# Binder mutations against a DUF559 domain-containing protein

Target, DUF559 domain-containing protein: MAHSNINPKTRTRAQTLRRELTKAEQEMWDLLRDFRPRGARFRRETPIGPYIADFAWLSAKIIIEVDGHSHETNDGRRHDKQRDAWLRSQGFKVLRFDNDQVLDNSDYIFITLEAAISRFLKSEGATP

Starting binder, a minibinder: MAIKELDEKSKELIKFFKKSKAKRLVVEAKEEGKNFRFLIIKKKDGSYKILEILENSKKYREIDEKNKKIIEKYLQ

The predicted pose of the binder on its target:
């Protein structure tokens, strides 16, 4: 006789973190896509020099980063600072948002994005 | 206090927003020297959720009924 009582799946901490990062990146993408009718042209996973930006609008030189590793290590924070400094030296504006902020407060993230990129947005939508 | 109307940029953005696939739009008004900002969100049922953006506080609240009615006229 086979025992078919299957317990609910228990996720590991790593599986949970991966799902949260994927969800936060998808939510950010959805927010950024709302600016497309006003001329924004963000791309995902964009190579820039030795780095890959989570989202970049190259002609405006704007980079958006969703960071799930805030304060996990001192080495990780130094690498992020070095990366951000290099990108800024190339003329990029780097905006960094925590995973939890994106997931829990996405409407406010949208307001923050709009304020930060408004000078590059068209006041009327639609290109011909 | 209640706004009388949206600024001209916001009036034009709403016209386009209504026809676009975008879910969210920030609109603005100025009344008696005070700036007002609102977030308009399309809902799946075709209605709109409208929130007032609180200046300098990283917060928002439900829009009061007077301002809601004024903004809704633009969304008709």
């Amino acid at each position: 006789m086979a025992h078919s009582n299957i317990n609910p799946k228990t996720r590991t901490r790593a599986q949970t973190l991966r799902r949260e990062l994927t969800k936060a990146e998808q939510e950010m993408w959805d927010l950024l896509r709302d600016f497309r009718p006003r001329g924004a042209r963000f791309r995902r996973e964009t190579p820039i020099g030795p780095y890959i930006a989570d989202f970049a609008w190259l002609s405006a030189k704007i980079i958006i980063e969703v960071d799930g590793h805030s304060h996990e290590t001192n080495d990780g924070r130094r690498h992020d600072k070095q990366r951000d400094a290099w990108l800024r030296s190339q003329g990029f504006k780097v905006l960094r948002f925590d995973n939890d902020q994106v997931l829990d407060n996405s409407d406010y993230i949208f307001i923050t994005l709009e304020a930060a990129i408004s000078r590059f947005l068209k006041s009327e939508g639609a290109t011909p | 206090m209640a706004i009388k109307e949206l600024d001209e940029k916001s009036k034009e953005l709403i016209k386009f927003f209504k026809k676009s696939k975008a879910k969210r739009l920030v609109v603005e008004a100025k009344e008696e020297g005070k700036n007002f900002r609102f977030l308009i969100i399309k809902k799946k049922d075709g209605s709109y959720k409208i929130l007032e953006i609180l200046e300098n506080s990283k917060k928002y609240r439900e829009i009061d009924e007077k301002n809601k009615k004024i903004i809704e006229k633009y969304l008709q």

The structures and the binding verdicts on this page all come from structure prediction; none of them has been measured.

## Trial 1: K9Y, K23H, R24V, I41R

If K9Y, K23H, R24V and I41R are applied to the binder together, binding is predicted to go down by a large margin. The starting design remains the template. In it, Arg24 on the first strand forms salt bridges with the target's Glu27, Asp34 and Asp107, and lies against Leu31 and Phe110. Lys23, in the loop just before, holds the target's Asp34 through its backbone. The variant has no reliable docked arrangement, so its new contacts can't be read. Valine's lack of charge is a likely part of the problem, but the mutations came together.

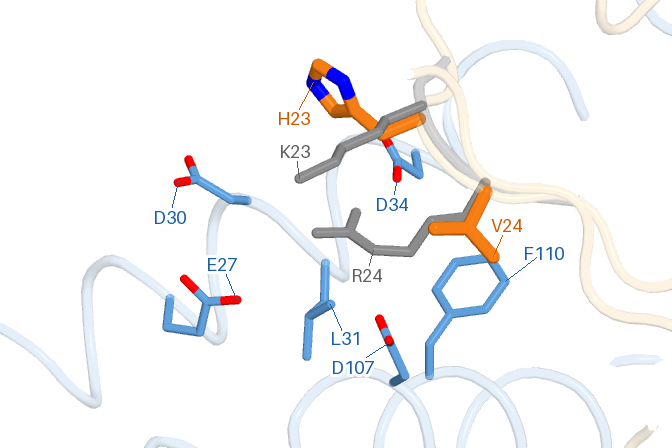
Binder mutations R24V and K23H laid onto the earlier pose, with the old side chains gray, the new ones orange, and the target's Glu27, Asp30, Leu31, Asp34, Asp107 and Phe110 blue. Throughout, dashed lines are the polar contacts of just the one model drawn; a bond that most other predictions lack is treated as absent in the text.

## Trial 2: K9Y, R24M, L39W, K58V

Change: K9Y, R24M, L39W, K58V. Predicted effect on the binder's hold on the target: much looser. The template is unchanged. Methionine at 24 is long and greasy but cannot pair with the target's acidic residues as Arg24 does. Leu39, on the second strand, sits against the target's Asp107, Phe110 and Ile111 in the template, and Lys58, in a loop, rests on Tyr108. The model again gives no dependable placement, so the share of each mutation stays unknown.

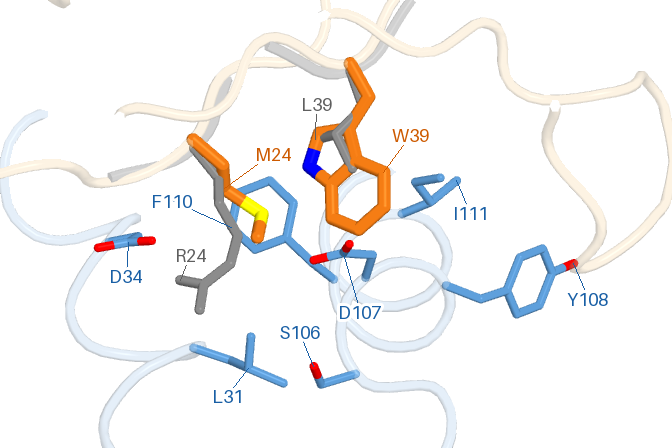
Binder mutations R24M and L39W laid onto the earlier pose, near the target's Leu31, Asp34, Ser106, Asp107, Tyr108, Phe110 and Ile111.

## Trial 3: K9R, F16N, L39S, K58L

Together, K9R, F16N, L39S and K58L are predicted to render the binder far less potent at binding the target. The template stays as it was. Phe16, on the first helix, packs on the target's Pro37 and Gly125, while Leu39 covers Asp107, Phe110 and Ile111. Asparagine and serine are polar, and probably poor substitutes at these greasy contacts. K9R keeps its positive charge beside the target's Arg38. The variant's own contacts can't be trusted, and no single mutation can be blamed.

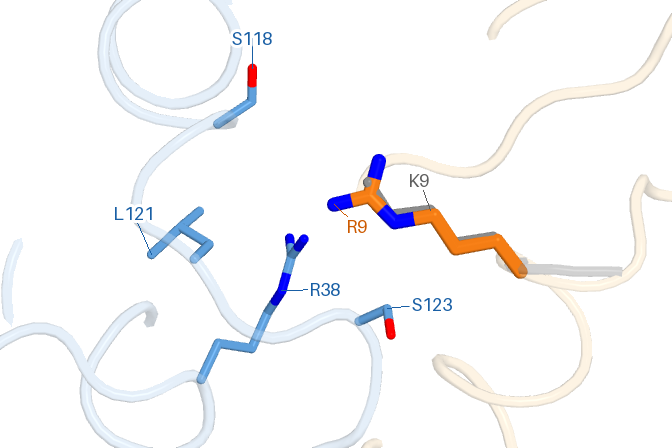
Binder mutation K9R laid onto the earlier pose, near the target's Arg38, Ser118, Leu121 and Ser123.

## Trial 4: F16I

Against the target, F16I makes for a better binder, by prediction, and becomes part of the template. Position 16 is on the first helix. Phe16 touches the target's Pro37 and Gly125; Ile16 keeps the contact with Pro37 and gives up the one with Gly125. As this is the only mutation, the gain belongs to it. A smaller greasy side chain may simply fit better here, though the contacts alone do not show why.

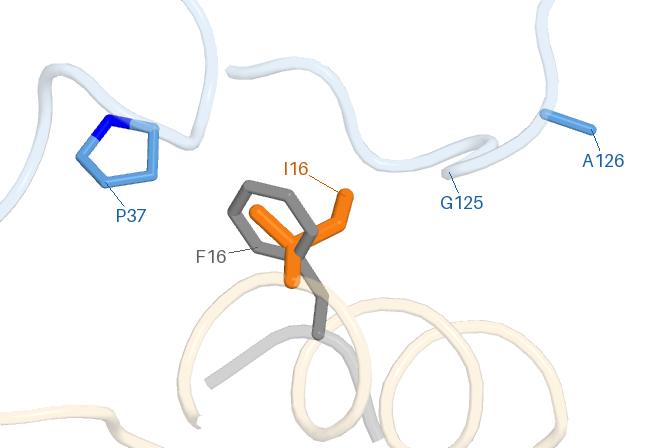
Binder mutation F16I, near the target's Pro37, Gly125 and Ala126.

## Trial 5: R37Y, K58E

If R37Y and K58E are introduced, the predicted verdict for binding is a large impairment. The template, now carrying Ile16, is kept. Arg37, on the second strand, has a salt bridge with the target's Glu114; Tyr37 finds no lasting partner there. Glu58 still rests on the target's Tyr108, as Lys58 does. The lost charge pairing is a plausible cause, but the swap from positive to negative at 58 can't be ruled out.

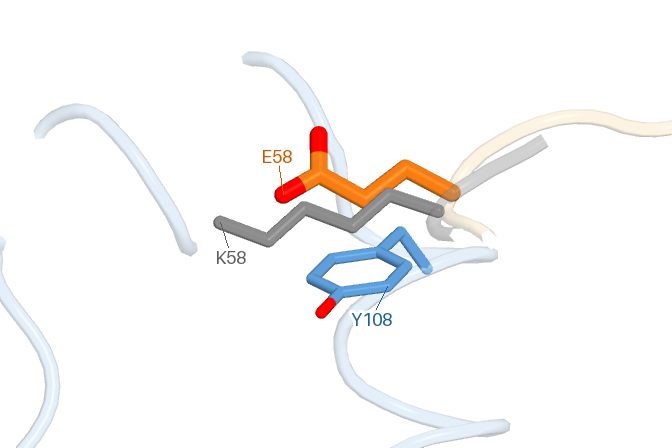
Binder mutation K58E, near the target's Tyr108.

## Trial 6: E12R, A22S

As long as E12R and A22S are included, the binder is predicted to track the template closely, so neither is carried forward. On the first helix, Glu12 has no settled contact, whereas Arg12 hydrogen-bonds to the target's Ser123. In the loop before the first strand, Ala22 packs on Asp34 and Pro37. Ser22 stays on Asp34 and adds a hydrogen bond to its backbone, but leaves Pro37. The binder's Arg24 also gains a hydrogen bond to Ser106. The extra polar contacts bring no predicted benefit.

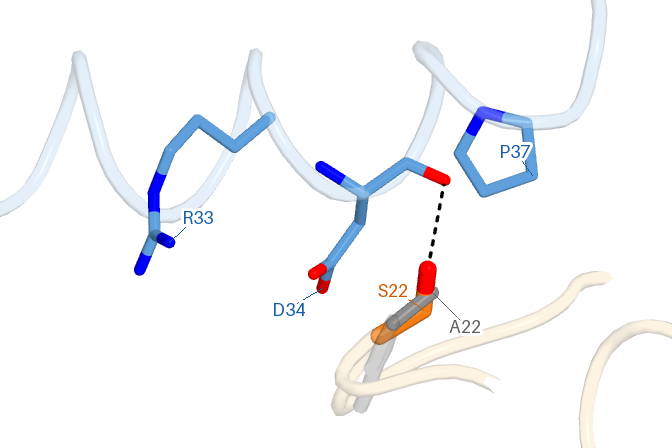
Binder mutation A22S, near the target's Arg33, Asp34 and Pro37.

## Trial 7: L13I, K58P

If L13I and K58P are applied to the binder, binding is predicted to go up, and both join the template. On the first helix, Ile13 packs on the target's Arg38 just as Leu13 does. In the loop before the last strand, Lys58 touches only Tyr108, while Pro58 reaches Tyr108, Ile111 and Thr112. The broader contact at 58 is a reasonable explanation, but the two mutations have not been separated.

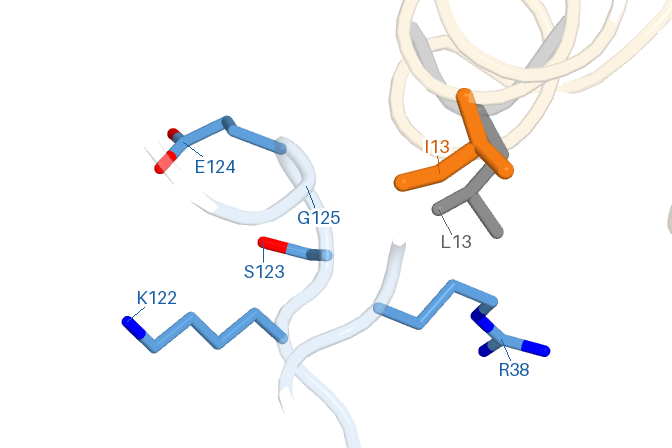
Binder mutation L13I, near the target's Arg38, Lys122, Ser123, Glu124 and Gly125.

## Trial 8: R24V

Change: R24V. Predicted effect on the binder's hold on the target: much looser. The template keeps Arg24. Here the mutation stands alone, so the loss is its own. Arg24 pairs with the target's Glu27, Asp34 and Asp107 and also lies against Leu31 and Phe110. Valine is short and uncharged, so it likely leaves those acidic residues without a partner. No believable docked arrangement comes out for the variant.

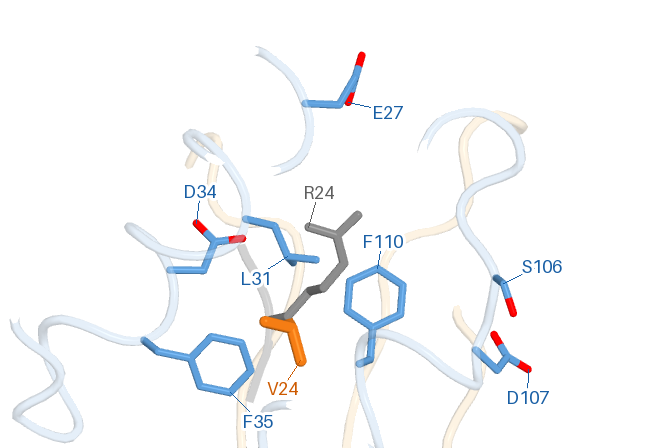
Binder mutation R24V, near the target's Glu27, Leu31, Asp34, Phe35, Ser106, Asp107 and Phe110.

## Trial 9: I13L, L51H, N56D, S57G

Together, I13L, L51H, N56D and S57G are predicted to render the binder more potent at binding the target, and all of them enter the template. Leu13 returns to the first helix and packs on the target's Ser123 as well as Arg38, where Ile13 has Arg38 alone. On the third strand, residue 51 only grazes Asp107 both before and after. The loop residues 56 and 57 have no settled target contact in either version. The contacts don't say which mutation matters most.

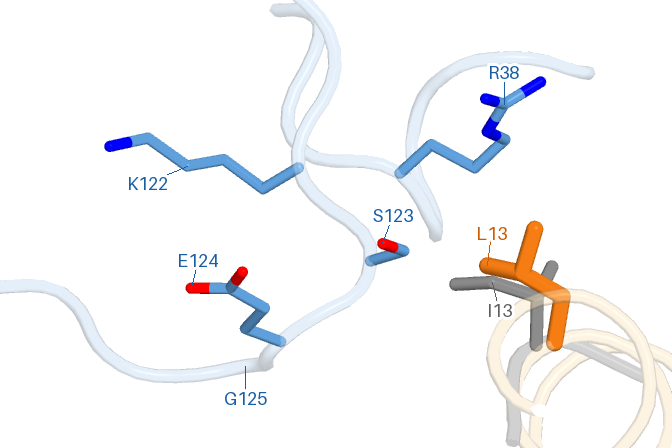
Binder mutation I13L, near the target's Arg38, Lys122, Ser123, Glu124 and Gly125.

## Trial 10: R37K, I53L

Against the target, R37K and I53L together make for a much worse binder, by prediction. The template is unchanged. In this template Arg37 only brushes the target's Ile111 and Glu114, and Lys37 loses even that. On the third strand, Ile53 and Leu53 both pack on Ile111. With so little visible difference, the contacts do not account for so large a drop.

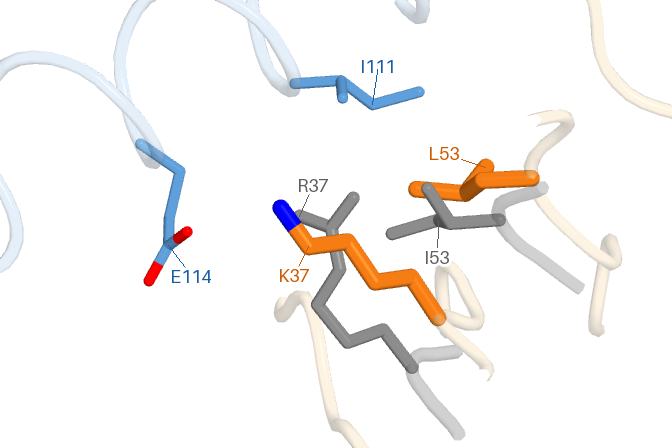
Binder mutations I53L and R37K, near the target's Ile111 and Glu114.

## Trial 11: K9R, R24E, V26F, L39F

If K9R, R24E, V26F and L39F are introduced, the predicted verdict for binding is a large impairment, and the template stands. R24E places a negative charge where Arg24 pairs with the target's Glu27, Asp34 and Asp107, so repulsion is the likely result. Val26, on the first strand, packs on Phe110 and Glu114, and Leu39 on Asp107, Phe110 and Ile111. The variant's pose is too uncertain to show what the added phenylalanines do.

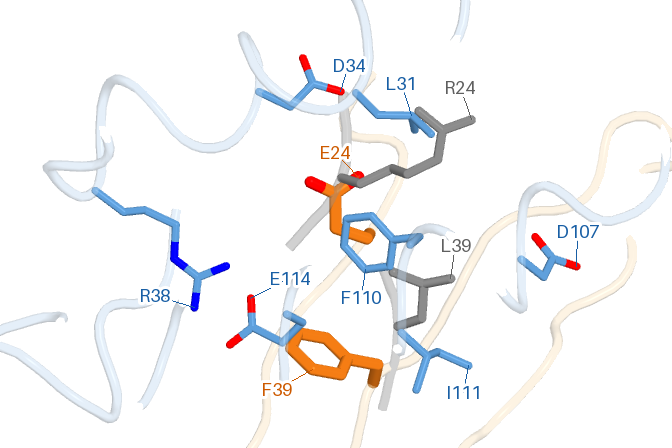
Binder mutations R24E and L39F, near the target's Leu31, Asp34, Arg38, Asp107, Phe110, Ile111 and Glu114.

## Trial 12: L13F

As long as L13F is included, the binder is predicted to track the template closely; Leu13 stays. Phe13 keeps the target's Arg38 and Ser123 and spreads onto Leu121 and Lys122. Elsewhere, the binder's Ile16 gains Pro37 and Leu25 gains Arg38, while Ala22 leaves Pro37 and Glu28 moves away from the like-charged Glu114. The larger ring finds more to touch, but no gain in binding is predicted from it.

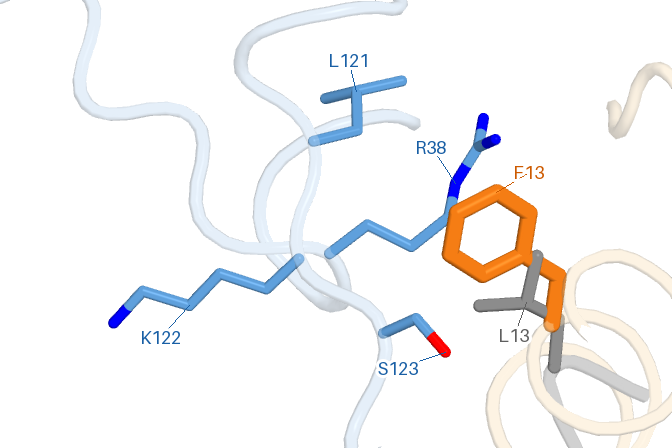
Binder mutation L13F, near the target's Arg38, Leu121, Lys122 and Ser123.

## Trial 13: L13I, A22P, R24I, Y60W

If L13I, A22P, R24I and Y60W are applied to the binder, binding is predicted to go down by a large margin. The template is kept. The whole pose shifts. Ile24 touches the target's Phe35 and Phe110 but has no charge for the acidic residues, a likely weakness. Lys23 partly steps in, with a salt bridge to Glu27. Ile13 loses its steady contacts, Pro22 only grazes Asp34, and Trp60, on the last strand, keeps Ile111 but not Asp107 or Tyr108. The mutations' effects can't be separated.

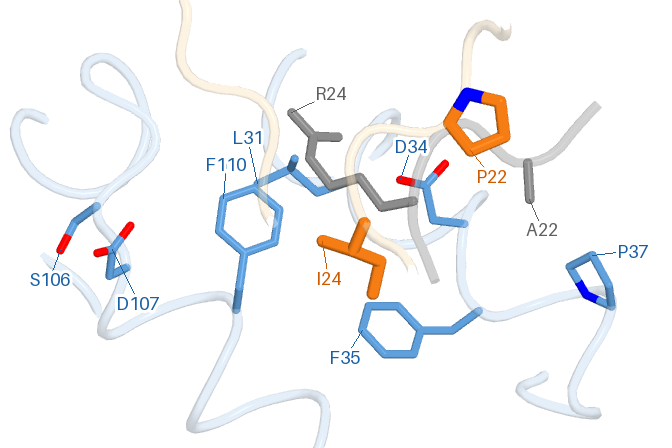
Binder mutations R24I and A22P, near the target's Leu31, Asp34, Phe35, Pro37, Ser106, Asp107 and Phe110.

## Trial 14: R24K, I53K

Change: R24K, I53K. Predicted effect on the binder's hold on the target: much looser. The template remains. Lys24 keeps the positive charge of Arg24, so charge at 24 is not the obvious fault. I53K, however, puts a charge where Ile53 packs on the target's greasy Ile111, which is probably unfavorable. The model settles on no clear pose, and either mutation could be responsible.

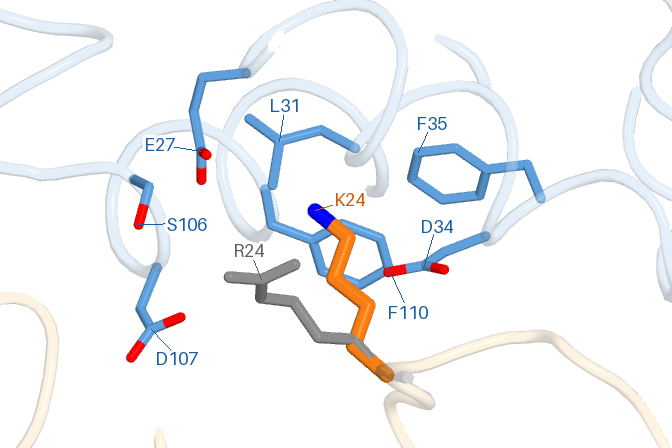
Binder mutation R24K laid onto the earlier pose, near the target's Glu27, Leu31, Asp34, Phe35, Ser106, Asp107 and Phe110.

## Trial 15: L13F, V26I, I41V, K59L

Together, L13F, V26I, I41V and K59L are predicted to render the binder less potent at binding the target, and the template is unchanged. Phe13 packs on the target's Arg38, Lys122 and Ser123. Ile26 keeps Val26's contacts with Phe110 and Glu114 and adds Ile111. Residues 41 and 59 make only slight contact before and after. The binder's Lys49 even gains a salt bridge with Asp107, though Ser20 and Ala22 leave Pro37. The contacts don't explain the loss.

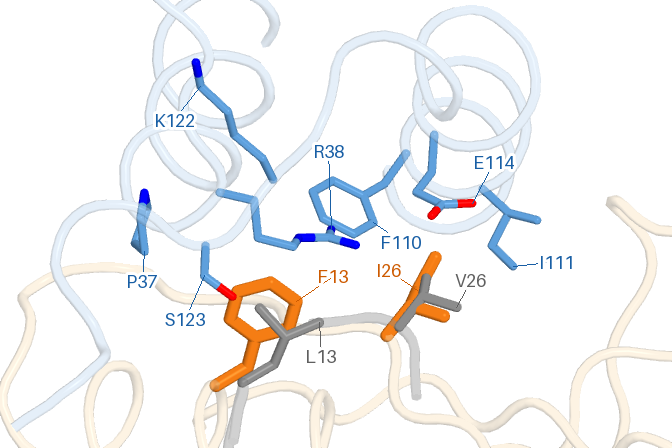
Binder mutations L13F and V26I, near the target's Pro37, Arg38, Phe110, Ile111, Glu114, Lys122 and Ser123.

## Trial 16: I16V, I53M

Against the target, I16V and I53M together make for a much worse binder, by prediction, so the template keeps both isoleucines. Val16 grazes the target's Pro37 much as Ile16 does, and Met53 still packs on Ile111. The changes show up elsewhere: Leu13 loses Ser123, Ser20 loses Pro37 and Val26 loses Phe110, while Ile41 gains Asp107. Which mutation sets this off is unclear.

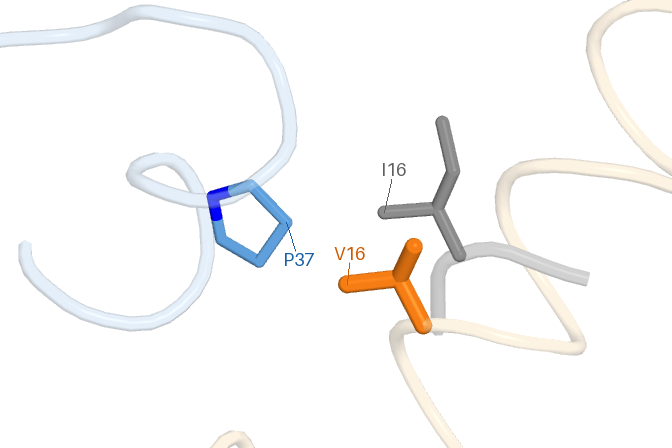
Binder mutation I16V, near the target's Pro37.

## Trial 17: K9F, L25M

If K9F and L25M are introduced, the predicted verdict for binding is no change, and the template stays. On the first helix, Lys9 packs on the target's Ser123; Phe9 adds Lys122 and Glu124. Met25, on the first strand, packs on Arg38, where Leu25 only grazes Arg38 and Phe110. Leu13 gives up Ser123 in exchange. Position 9 seems to tolerate an aromatic side chain, at least alongside L25M.

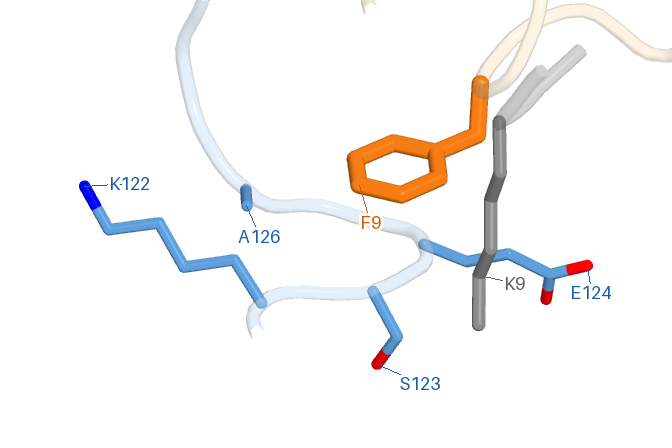
Binder mutation K9F, near the target's Lys122, Ser123, Glu124 and Ala126.

## Trial 18: V26F, I41T

As long as V26F and I41T are included, the binder is predicted to underperform the template by a wide margin. The template is unchanged. Phe26 reaches the target's Phe110, Ile111, Glu114 and Glu124, with a backbone hydrogen bond to Glu124, and Thr41 hydrogen-bonds to Asp107. Yet Lys9 leaves Ser123, Leu13 leaves both Arg38 and Ser123, and Arg37 comes near the like-charged Arg38. The bulk of Phe26 may be what disturbs its neighbors, though I41T came with it.

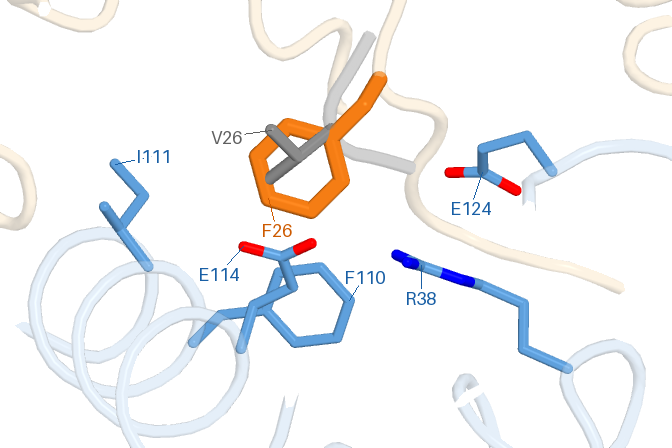
Binder mutation V26F, near the target's Arg38, Phe110, Ile111, Glu114 and Glu124.

## The best design

The best design overall is the one from Trial 9. It differs from the start by F16I, L51H, N56D, S57G and K58P, with Leu13 back in place, and is predicted to bind far better than the start.

Final binder: MAIKELDEKSKELIKIFKKSKAKRLVVEAKEEGKNFRFLIIKKKDGSYKIHEILEDGPKYREIDEKNKKIIEKYLQ

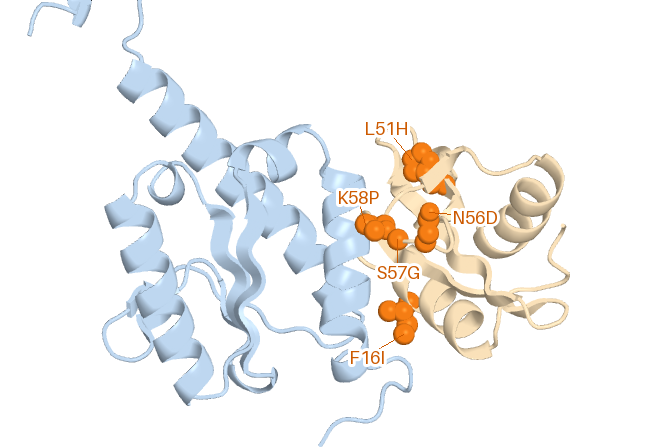
The whole final complex, with the target pale blue, the binder pale orange, and the side chains that differ from the start as orange spheres.

## What this target wants from a binder

The predictions favor arginine at binder position 24 above all. It answers the target's Glu27, Asp34 and Asp107 with charge and lies along Leu31 and Phe110. Valine fails there on its own, and methionine, isoleucine, glutamate and lysine all fail in combinations. Lysine's failure, seen only beside I53K, hints that positive charge alone may not be enough.

Around the target's Phe110 and Ile111, the favored side chains are greasy and moderate in size: Val26, Leu39 and Ile53. Every replacement tried at these positions accompanies a predicted loss, but always with other mutations, so the case is consistent rather than proven. Pro58 suits the neighboring patch of Tyr108, Ile111 and Thr112, although its own effect was never isolated.

On the first helix, isoleucine beats phenylalanine at 16, facing Pro37. Position 13 is more forgiving: leucine serves well against Arg38 and Ser123, and phenylalanine does about equally well.

What to avoid, on these predictions, is removing the charge at 24, putting polar or charged groups against the greasy patch, and counting on added contacts. Several variants touch more of the target and are still predicted to bind no better, or worse.